The binder covers a largely helical surface of an anti-sigma factor antagonist from Actinomycetota, where hydrophobic side chains lie among serines and basic residues.

Target sequence: MDTFGTTASRSNGTAVVAVRGDVDLYTAPRLWEEIDAAIAGTPHELVIDLSGVSFLDSSGLSVLVKAHKRLRPVEGTVVIRGAAEQVYMALEISKLTSVLTVEAPARRSAT

The starting design is a minibinder of 72 residues: MELTADERLFLAVLEEVYEEDFELMLEIIDAVYEERDERLAEIIEDFAPEMPEEDRREVRERREELERRRAQ

Structure prediction before any mutation:
């Protein structure tokens, strides 16, 4: 029933946390747990892949902010990747596209 | 002042960022002022009085610095 999920991988100092489903008040803590675990490995870069996310509210946006803050002292960067239109608009509306590293919405279109 | 759903999202994020990362909040405020987004600036100014004076002073200083750069 619950479609929310995360997967994590890491390679050469880059950690990738891929997220799917809705990120809201109920699922944001689960996303944070995965991100926190990835940060514990002190990556140079944490990619948060939102390509599977269908909905993201202020609770989900707050998790991204928290990841940004946690990596700053260790000189790590957070990259937000793959946000679909609705999610990208939430990032723009909240001005996070202006202050975080957010990749343009050019995703998995296969030719 | 009526807030759209989008403007409520901005305010909710601004409040969360303020509590989590004050310096990032200042960067968001800079972006709003740089873009001259009047609606979001109004939201920021309605939010600012809820902050302690020290924090309000930092917000004011960022706005003043931006305006100094533009006056050139």
């Amino acid at each position: 029933m619950d479609t929310f999920g995360t997967t994590a991988s890491r390679s050469n100092g880059t950690a990738v946390v891929a997220v799917r489903g809705d990120v809201d008040l109920y699922t944001a803590p689960r996303l944070w747990e995965e991100i926190d675990a990835a940060i514990a490995g002190t990556p140079h870069e944490l990619v948060i892949d939102l390509s599977g996310v269908s909905f993201l509210d202020s609770s989900g946006l707050s998790v991204l902010v928290k990841a940004h803050k946690r990596l700053r002292p260790v000189e790590g960067t957070v990259v937000i990747r793959g946000a679909a239109e609705q999610v990208y608009m939430a990032l723009e509306i909240s001005k996070l596209t202006s202050v975080l590293t957010v990749e343009a919405p050019a995703r998995r279109s296969a030719t | 002042m009526e807030l759209t759903a989008d403007e409520r999202l901005f305010l909710a994020v601004l409040e969360e960022v303020y509590e989590e990362d004050f310096e990032l909040m200042l960067e968001i405020i800079d972006a709003v002022y740089e873009e001259r987004d009047e609606r979001l600036a109004e939201i920021i100014e309605d939010f600012a009085p809820e902050m302690p004076e020290e924090d309000r002073r930092e917000v004011r200083e960022r706005r003043e610095e931006l305006e100094r750069r533009r006056a050139q």

Its first helix runs along the target's Leu61, Val65, Ala90 and Ile93, and its second faces Lys95 and Val99. All structures and outcomes here are computed, with predicted interfaces standing in for any assay. Each round applies mutations to the template, meaning the best design so far, and mutations always refer to the binder.

## Round 1: positions 17, 29 and 58

We begin with V17A, I29V and E58A. The binder's Val17, in helix 1, rests against the target's Val65, while its Ile29 and Glu58 make no lasting contact.

The variant ranks better and becomes the template. Ala17 only grazes Val65, but the binder's Glu16 now reaches that residue. Its Leu9 also gains the target's Asp57, and its Val13 loses Ser58. A smaller residue at 17 may let the helix settle differently, though the other mutations could contribute.

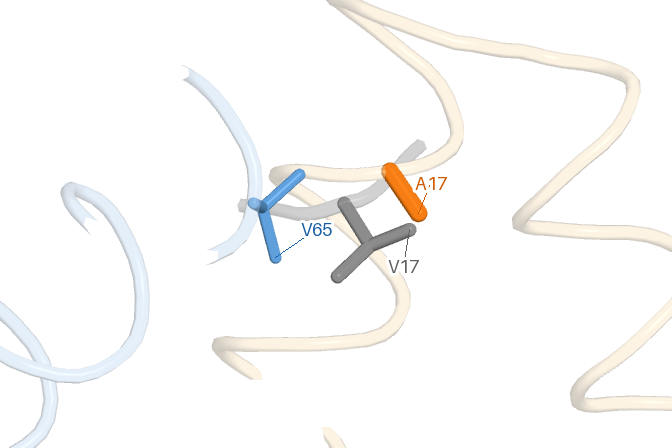
V17A beside the target's Val65, with the old side chain gray, the new one orange and target residues blue. Throughout, dashed lines are the polar contacts of just the one model drawn; the text goes by what most predictions agree on, which may be fewer bonds.

## Round 2: positions 9, 27 and 35

Next come L9V, E27A and E35K. Leu9 touches the target's Asp57, Ser58, Leu61 and Ala90. In helix 2, Glu27 lies against Val99, and Glu35 forms a salt bridge with Lys95 and a hydrogen bond to Ser98.

Predicted affinity decreases. Val9 reaches only the target's Ile93, Ala27 retains Val99, and Lys35 loses both partners. Shortening a well-surrounded leucine and placing a positive charge near the target's Lys95 are both plausible costs.

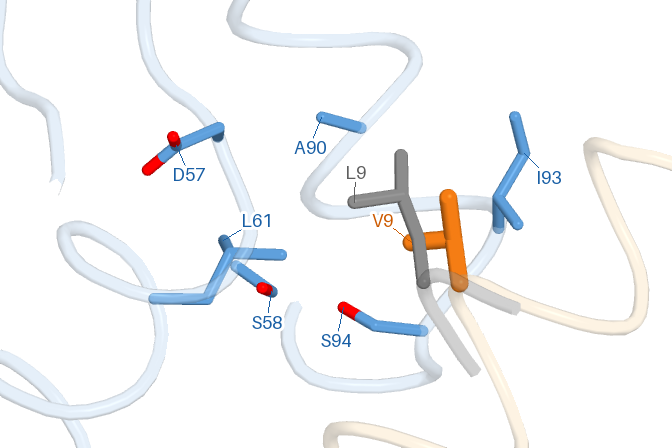
L9V with the target's Asp57, Ser58, Leu61, Ala90, Ile93 and Ser94.

## Round 3: positions 2 and 40

E2N changes a loop residue that does not engage the target, and L40A shortens a helix 3 leucine that leans on the target's Lys95.

This design outperforms the template in silico and replaces it. Asn2 stays clear of the target, and Ala40 just brushes Lys95. Less bulk may leave the lysine more room to meet the binder's acidic groups, but neither mutation is tested alone.

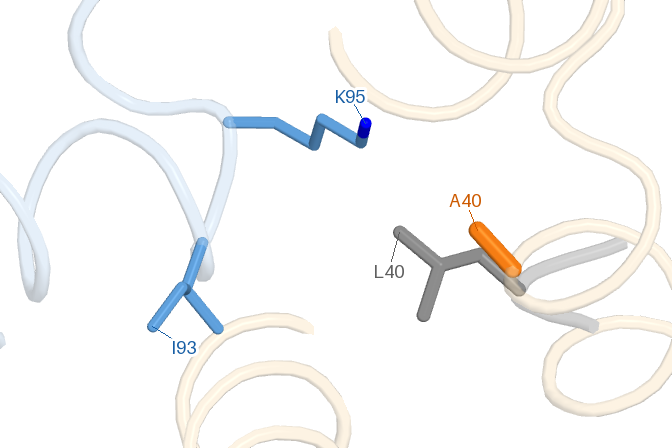
L40A near the target's Ile93 and Lys95.

## Round 4: positions 10 and 23

Consider F10I with E23W. Phe10, in helix 1, lies against the target's Ser94 and Lys95, and Glu23, in helix 2, forms a salt bridge with Arg72.

The pair ranks worse. Ile10 touches the target's Ile93 instead, Trp23 finds no stable partner, and the binder's Asp37 comes against Lys95. Losing either the broad aromatic face or the charge pair could explain the drop.

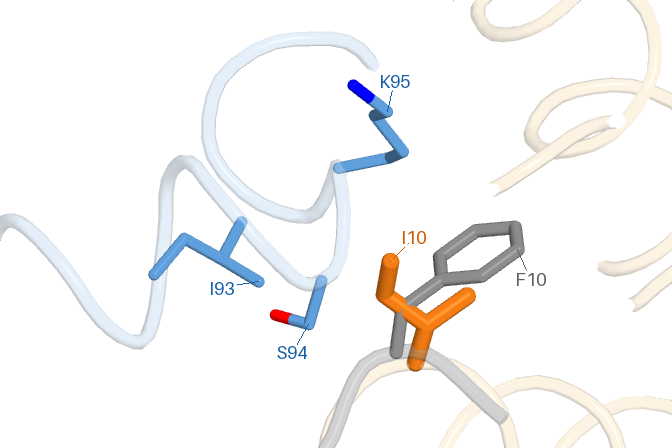
F10I with the target's Ile93, Ser94 and Lys95.

## Round 5: positions 16 and 27

The mutations are E16V and E27D. Glu16, in helix 1, touches and hydrogen-bonds to the target's Ser62, while Glu27 rests on Val99.

Predicted affinity increases, and both mutations enter the template. Val16 gives up the hydrogen bond but fits against the target's Ser62 and Val65, and Asp27 keeps Val99. A compact nonpolar group probably suits the neighborhood of Val65 better than a carboxylate, which is costly to shield from water.

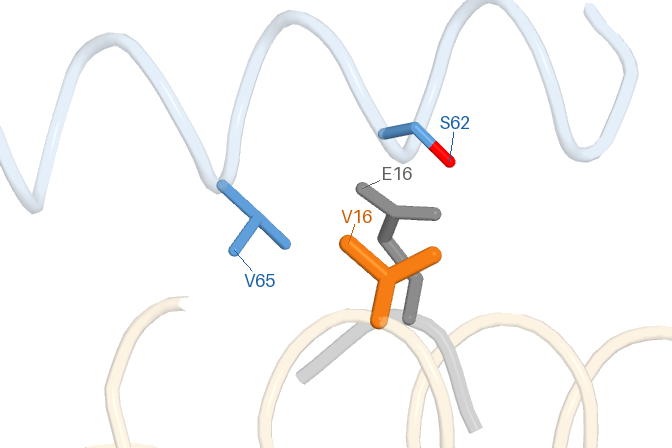
E16V beside the target's Ser62 and Val65.

## Round 6: positions 16 and 63

V16E restores glutamate where Val16 meets the target's Ser62 and Val65. It comes with R63M, at a helix 4 position without a regular target partner.

The design ranks far worse. Glu16 touches the same residues, Met63 remains off the interface, and the binder's Leu9 loses its contact with the target's Ile93. This fits a preference for valine at 16, although removing Arg63 might also affect the binder's own fold.

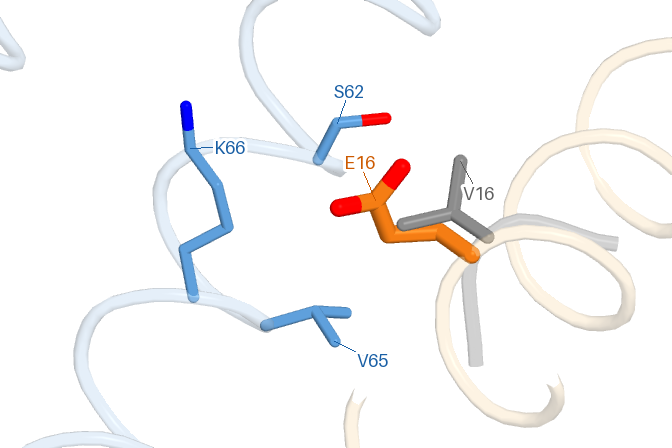
V16E with the target's Ser62, Val65 and Lys66.

## Round 7: positions 28 and 37

Here I28F accompanies D37S. Ile28, in helix 2, sits against the target's Lys95 and Val99, and the loop residue Asp37 forms a salt bridge with Lys95.

In silico, the variant underperforms by a wide margin. Phe28 adds the target's Leu96, and Ser37 offers Lys95 only a hydrogen bond. The binder's Glu20 gains contact with Lys66 and Lys69, but its Val13, Glu23 and Leu24 lose Leu96, Arg72 and Val99, respectively. The ring may displace its neighbors, while serine sacrifices a charge pair.

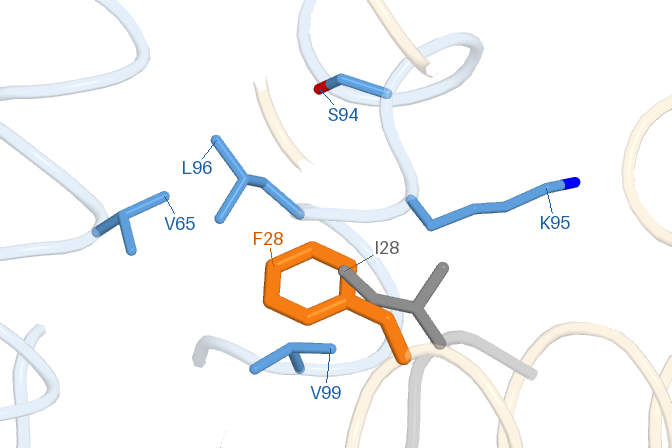
I28F among the target's Val65, Ser94, Lys95, Leu96 and Val99.

## Round 8: positions 23 and 37

E23Q and D37E are conservative mutations of residues that form salt bridges, Glu23 with the target's Arg72 and Asp37 with its Lys95.

The result ranks worse. Gln23 still touches Arg72 but has no charge to pair with it, whereas Glu37 keeps its bridge and lies along Lys95. Neutralizing position 23 is the more evident cost, though the longer acid at 37 could also matter.

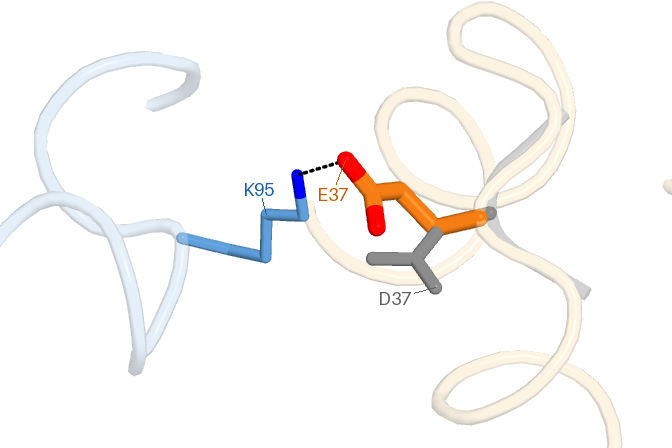
D37E beside the target's Lys95.

## Round 9: positions 19 and 27

E19R reverses a charge in helix 1 that has no consistent target contact. D27E lengthens the acid lying against the target's Val99.

The ranking is about the same, so the template stands. Arg19 finds no partner, and Glu27 retains Val99. Either acid seems acceptable at 27, which points to Val16 as the likelier source of the gain in round 5.

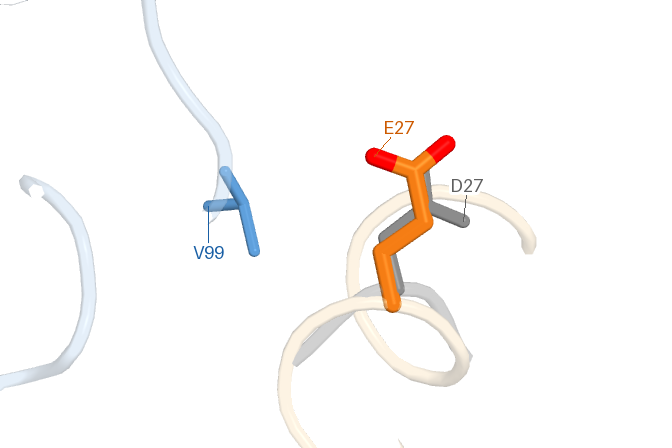
D27E beside the target's Val99.

## Round 10: positions 27, 35 and 63

Now D27E is combined with E35D and R63A. Asp27 touches the target's Val99, Glu35 bonds with Lys95 and Ser98, and Arg63 is off the interface.

Predicted affinity falls. Glu27 keeps its contact, Ala63 makes none, and the binder's Glu20 picks up the target's Lys66. Asp35 preserves the bridge to Lys95 but loses the hydrogen bond to Ser98. Glutamate's extra reach may be needed to serve both, although Arg63 is again a confounding change.

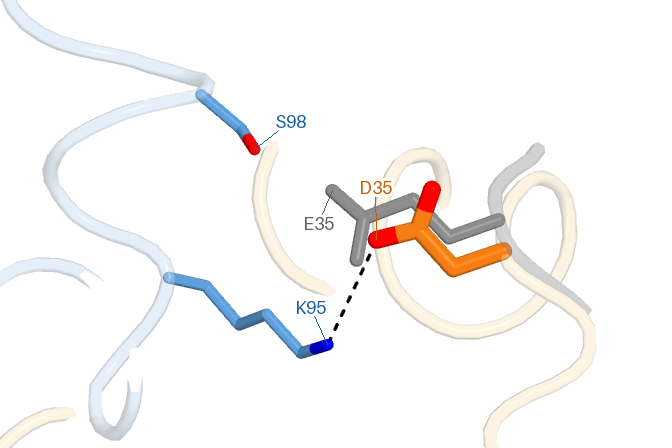
E35D with the target's Lys95 and Ser98.

## Round 11: positions 27 and 67

D27E, at the contact with the target's Val99, is paired with E67R, in a part of helix 4 that does not engage the target.

Predicted affinity is essentially unchanged, and the template keeps Asp27. Glu27 again meets Val99, and Arg67 stays away from the interface. This supports the inference that the length of the acid at 27 matters little.

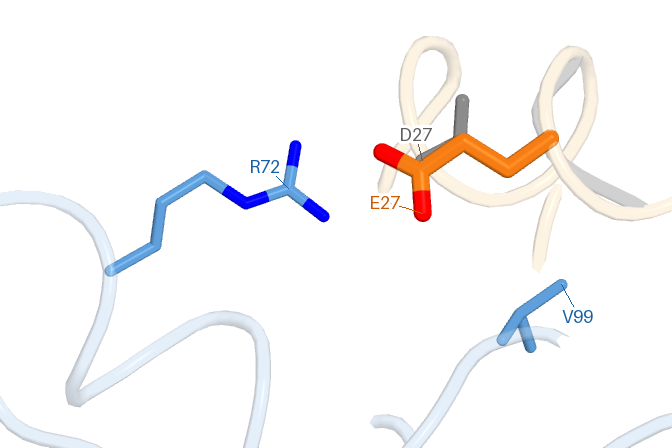
D27E with the target's Arg72 and Val99.

## Round 12: positions 6 and 19

D6N removes the charge from a helix 1 residue touching the target's Ile93. E19R again alters a position with no target partner.

The variant ranks level with the template and is not adopted. Asn6 keeps Ile93, as expected of a similar shape, and Arg19 remains unpaired. The bridge from the binder's Glu23 to the target's Arg72 disappears without evident penalty, so that bridge alone may not explain outcomes at position 23.

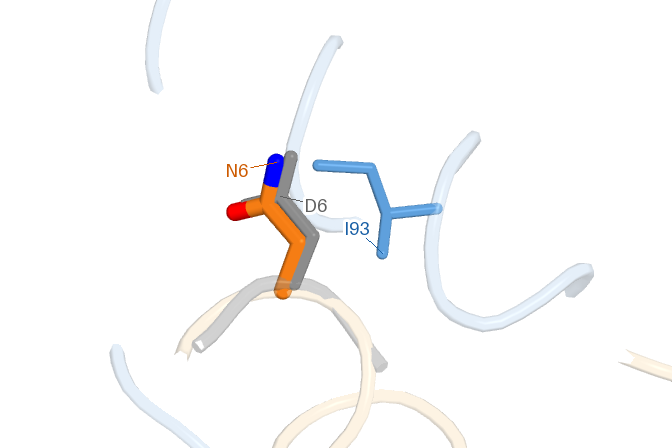
D6N beside the target's Ile93.

## Round 13: positions 21 and 35

Take D21N with E35Y. Asp21, in the loop between helices 1 and 2, forms a salt bridge with the target's Arg72, and Glu35 engages Lys95 and Ser98.

Predicted affinity decreases sharply. Asn21 touches the target's Val65 and Lys69 and hydrogen-bonds to His68 and the Val65 backbone. Tyr35 merely skims Ser98, and the binder's Glu20 loses its salt bridge to Lys69. The new neutral contacts apparently cannot replace the lost charge pairs.

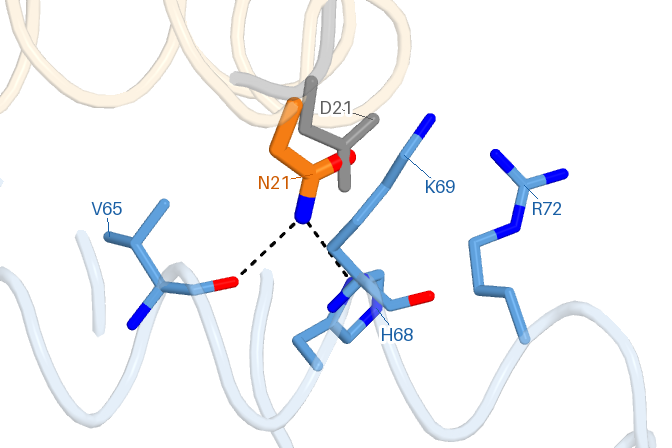
D21N among the target's Val65, His68, Lys69 and Arg72.

## Round 14: positions 6 and 9

D6Y and L9F put aromatic rings into helix 1. Asp6 touches the target's Ile93, and Leu9 nestles among Asp57, Ser58, Leu61, Ala90 and Ile93.

This variant ranks much worse. Tyr6 spreads over the target's Met89, Ala90 and Ile93, while Phe9 shifts to Leu56, Leu61, Ala90 and Ser94. Contacts around Lys95 rearrange, with the binder's Phe10 losing its hold, and its Glu20 loses the bridge to Lys69. The added bulk may push the helix out of position.

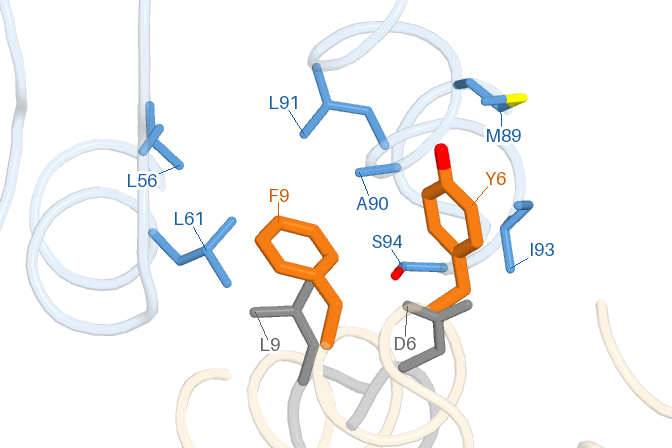
L9F and D6Y with the target's Leu56, Leu61, Met89, Ala90, Leu91, Ile93 and Ser94.

## Round 15: positions 17 and 23

A17G removes a methyl group that lightly touches the target's Val65, and E23F replaces an acid paired with Arg72.

The design underperforms heavily in silico. Neither Gly17 nor Phe23 maintains a target contact. Glycine tends to destabilize helices, so alanine may be the useful lower limit of size at 17, but the lost acid could contribute too.

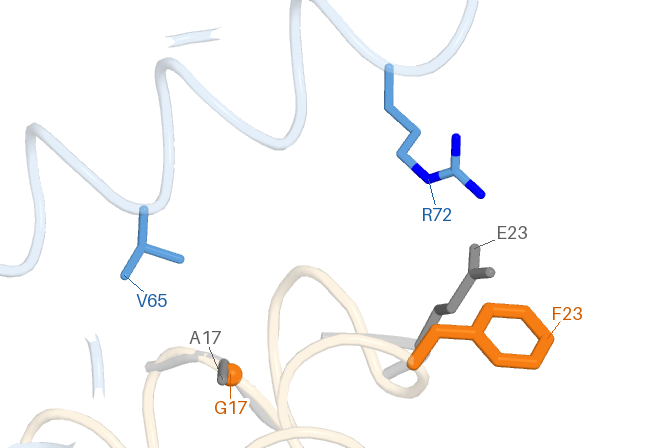
E23F and A17G with the target's Val65 and Arg72.

## Round 16: positions 20 and 23

The mutations are E20W and E23S. Glu20, at the end of helix 1, holds the target's Lys69 through a salt bridge and a backbone hydrogen bond, and Glu23 pairs with Arg72.

A large decrease in predicted affinity follows. Trp20 keeps the backbone bond and lies against the target's Lys66 and Lys69, while Ser23 scarcely reaches Arg72. Stripping negative charge from beside this basic patch probably costs more than the ring returns.

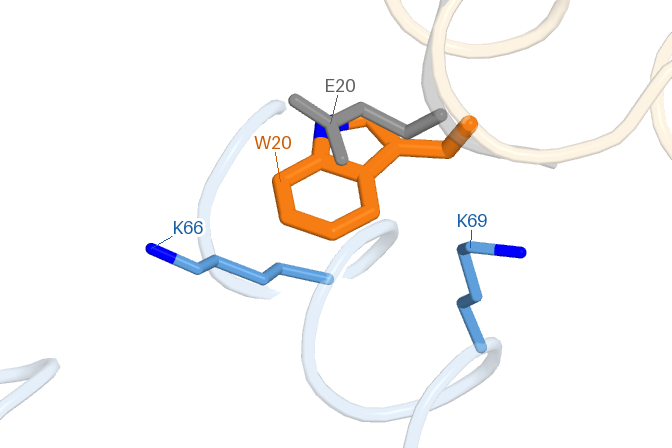
E20W beside the target's Lys66 and Lys69.

## Round 17: positions 35 and 40

E35N replaces the glutamate bonded to the target's Lys95 and Ser98. A40V enlarges the alanine at the fringe of Lys95.

The combination ranks worse. Asn35 loses the salt bridge and hardly meets Ser98, and Val40 presses against Lys95. This is consistent with a need for glutamate at 35 and for little bulk at 40, though the effects cannot be separated.

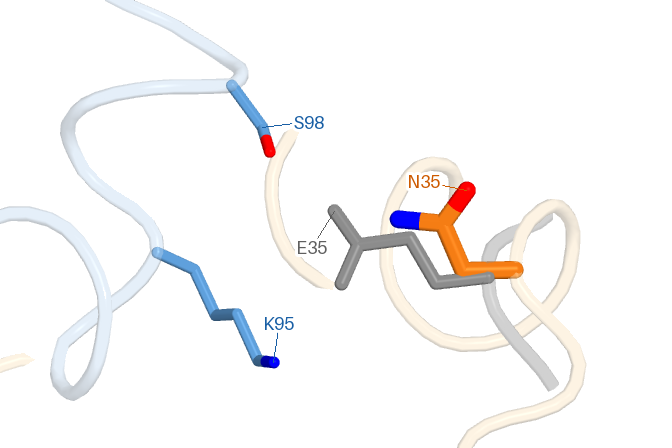
E35N with the target's Lys95 and Ser98.

## Round 18: positions 9, 10 and 12

L9H, F10S and A12L all fall in helix 1. Leu9 occupies its site around the target's Leu61 and Ala90, Phe10 covers Ser94 and Lys95, and Ala12 grazes Ser58.

Predicted affinity drops steeply. His9 retains only the target's Leu61 and Ala90. Ser10 touches Ser94 and hydrogen-bonds to the Ile93 backbone, Leu12 rests on Ser58, and the binder's Glu20 loses its bridge to Lys69. Making the hydrophobic anchors polar is the likely cost.

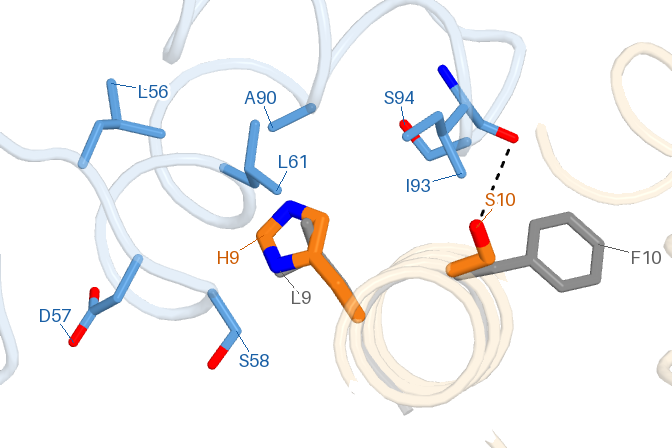
L9H and F10S with the target's Leu56, Asp57, Ser58, Leu61, Ala90, Ile93 and Ser94.

## The best design and what the predictions favor

The round 5 template is the overall best, carrying E2N, E16V, V17A, E27D, I29V, L40A and E58A. It ranks far better than the start, and its interface is predicted with confidence.

Final sequence: MNLTADERLFLAVLEVAYEEDFELMLDIVDAVYEERDERAAEIIEDFAPEMPEEDRRAVRERREELERRRAQ

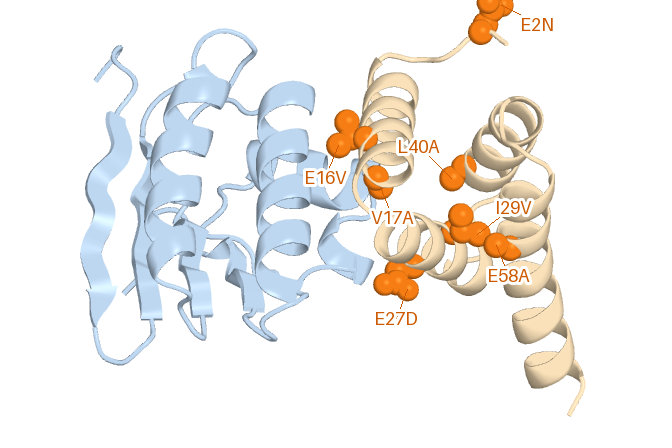
The final complex, with the target pale blue, the binder pale orange and side chains that differ from the start as orange spheres.

The predictions favor a closely fitted hydrophobic center. On the binder, Leu9 sits by the target's Leu61 and Ala90, Phe10 covers Ser94 and Lys95, Val16 meets Ser62 and Val65, and Ile28 meets Lys95 and Val99. The binder's Val13, Leu24 and Val32 complete this surface but were never varied. Alanine appears to suit binder positions 17 and 40.

Around that center, the predictions favor acids facing the target's basic residues: Glu20 for Lys69, Asp21 and Glu23 for Arg72, and Glu35 and Asp37 for Lys95. Glutamate at 35 also reaches Ser98. Binder positions 6, 19, 27 and 67 tolerate some substitution.

Since mutations always came in groups, these preferences remain inferences. They argue against neutralizing the acidic rim, introducing aromatic rings at binder positions 6, 9 or 28, placing polar residues at 9, 10 or 16, and using glycine at 17.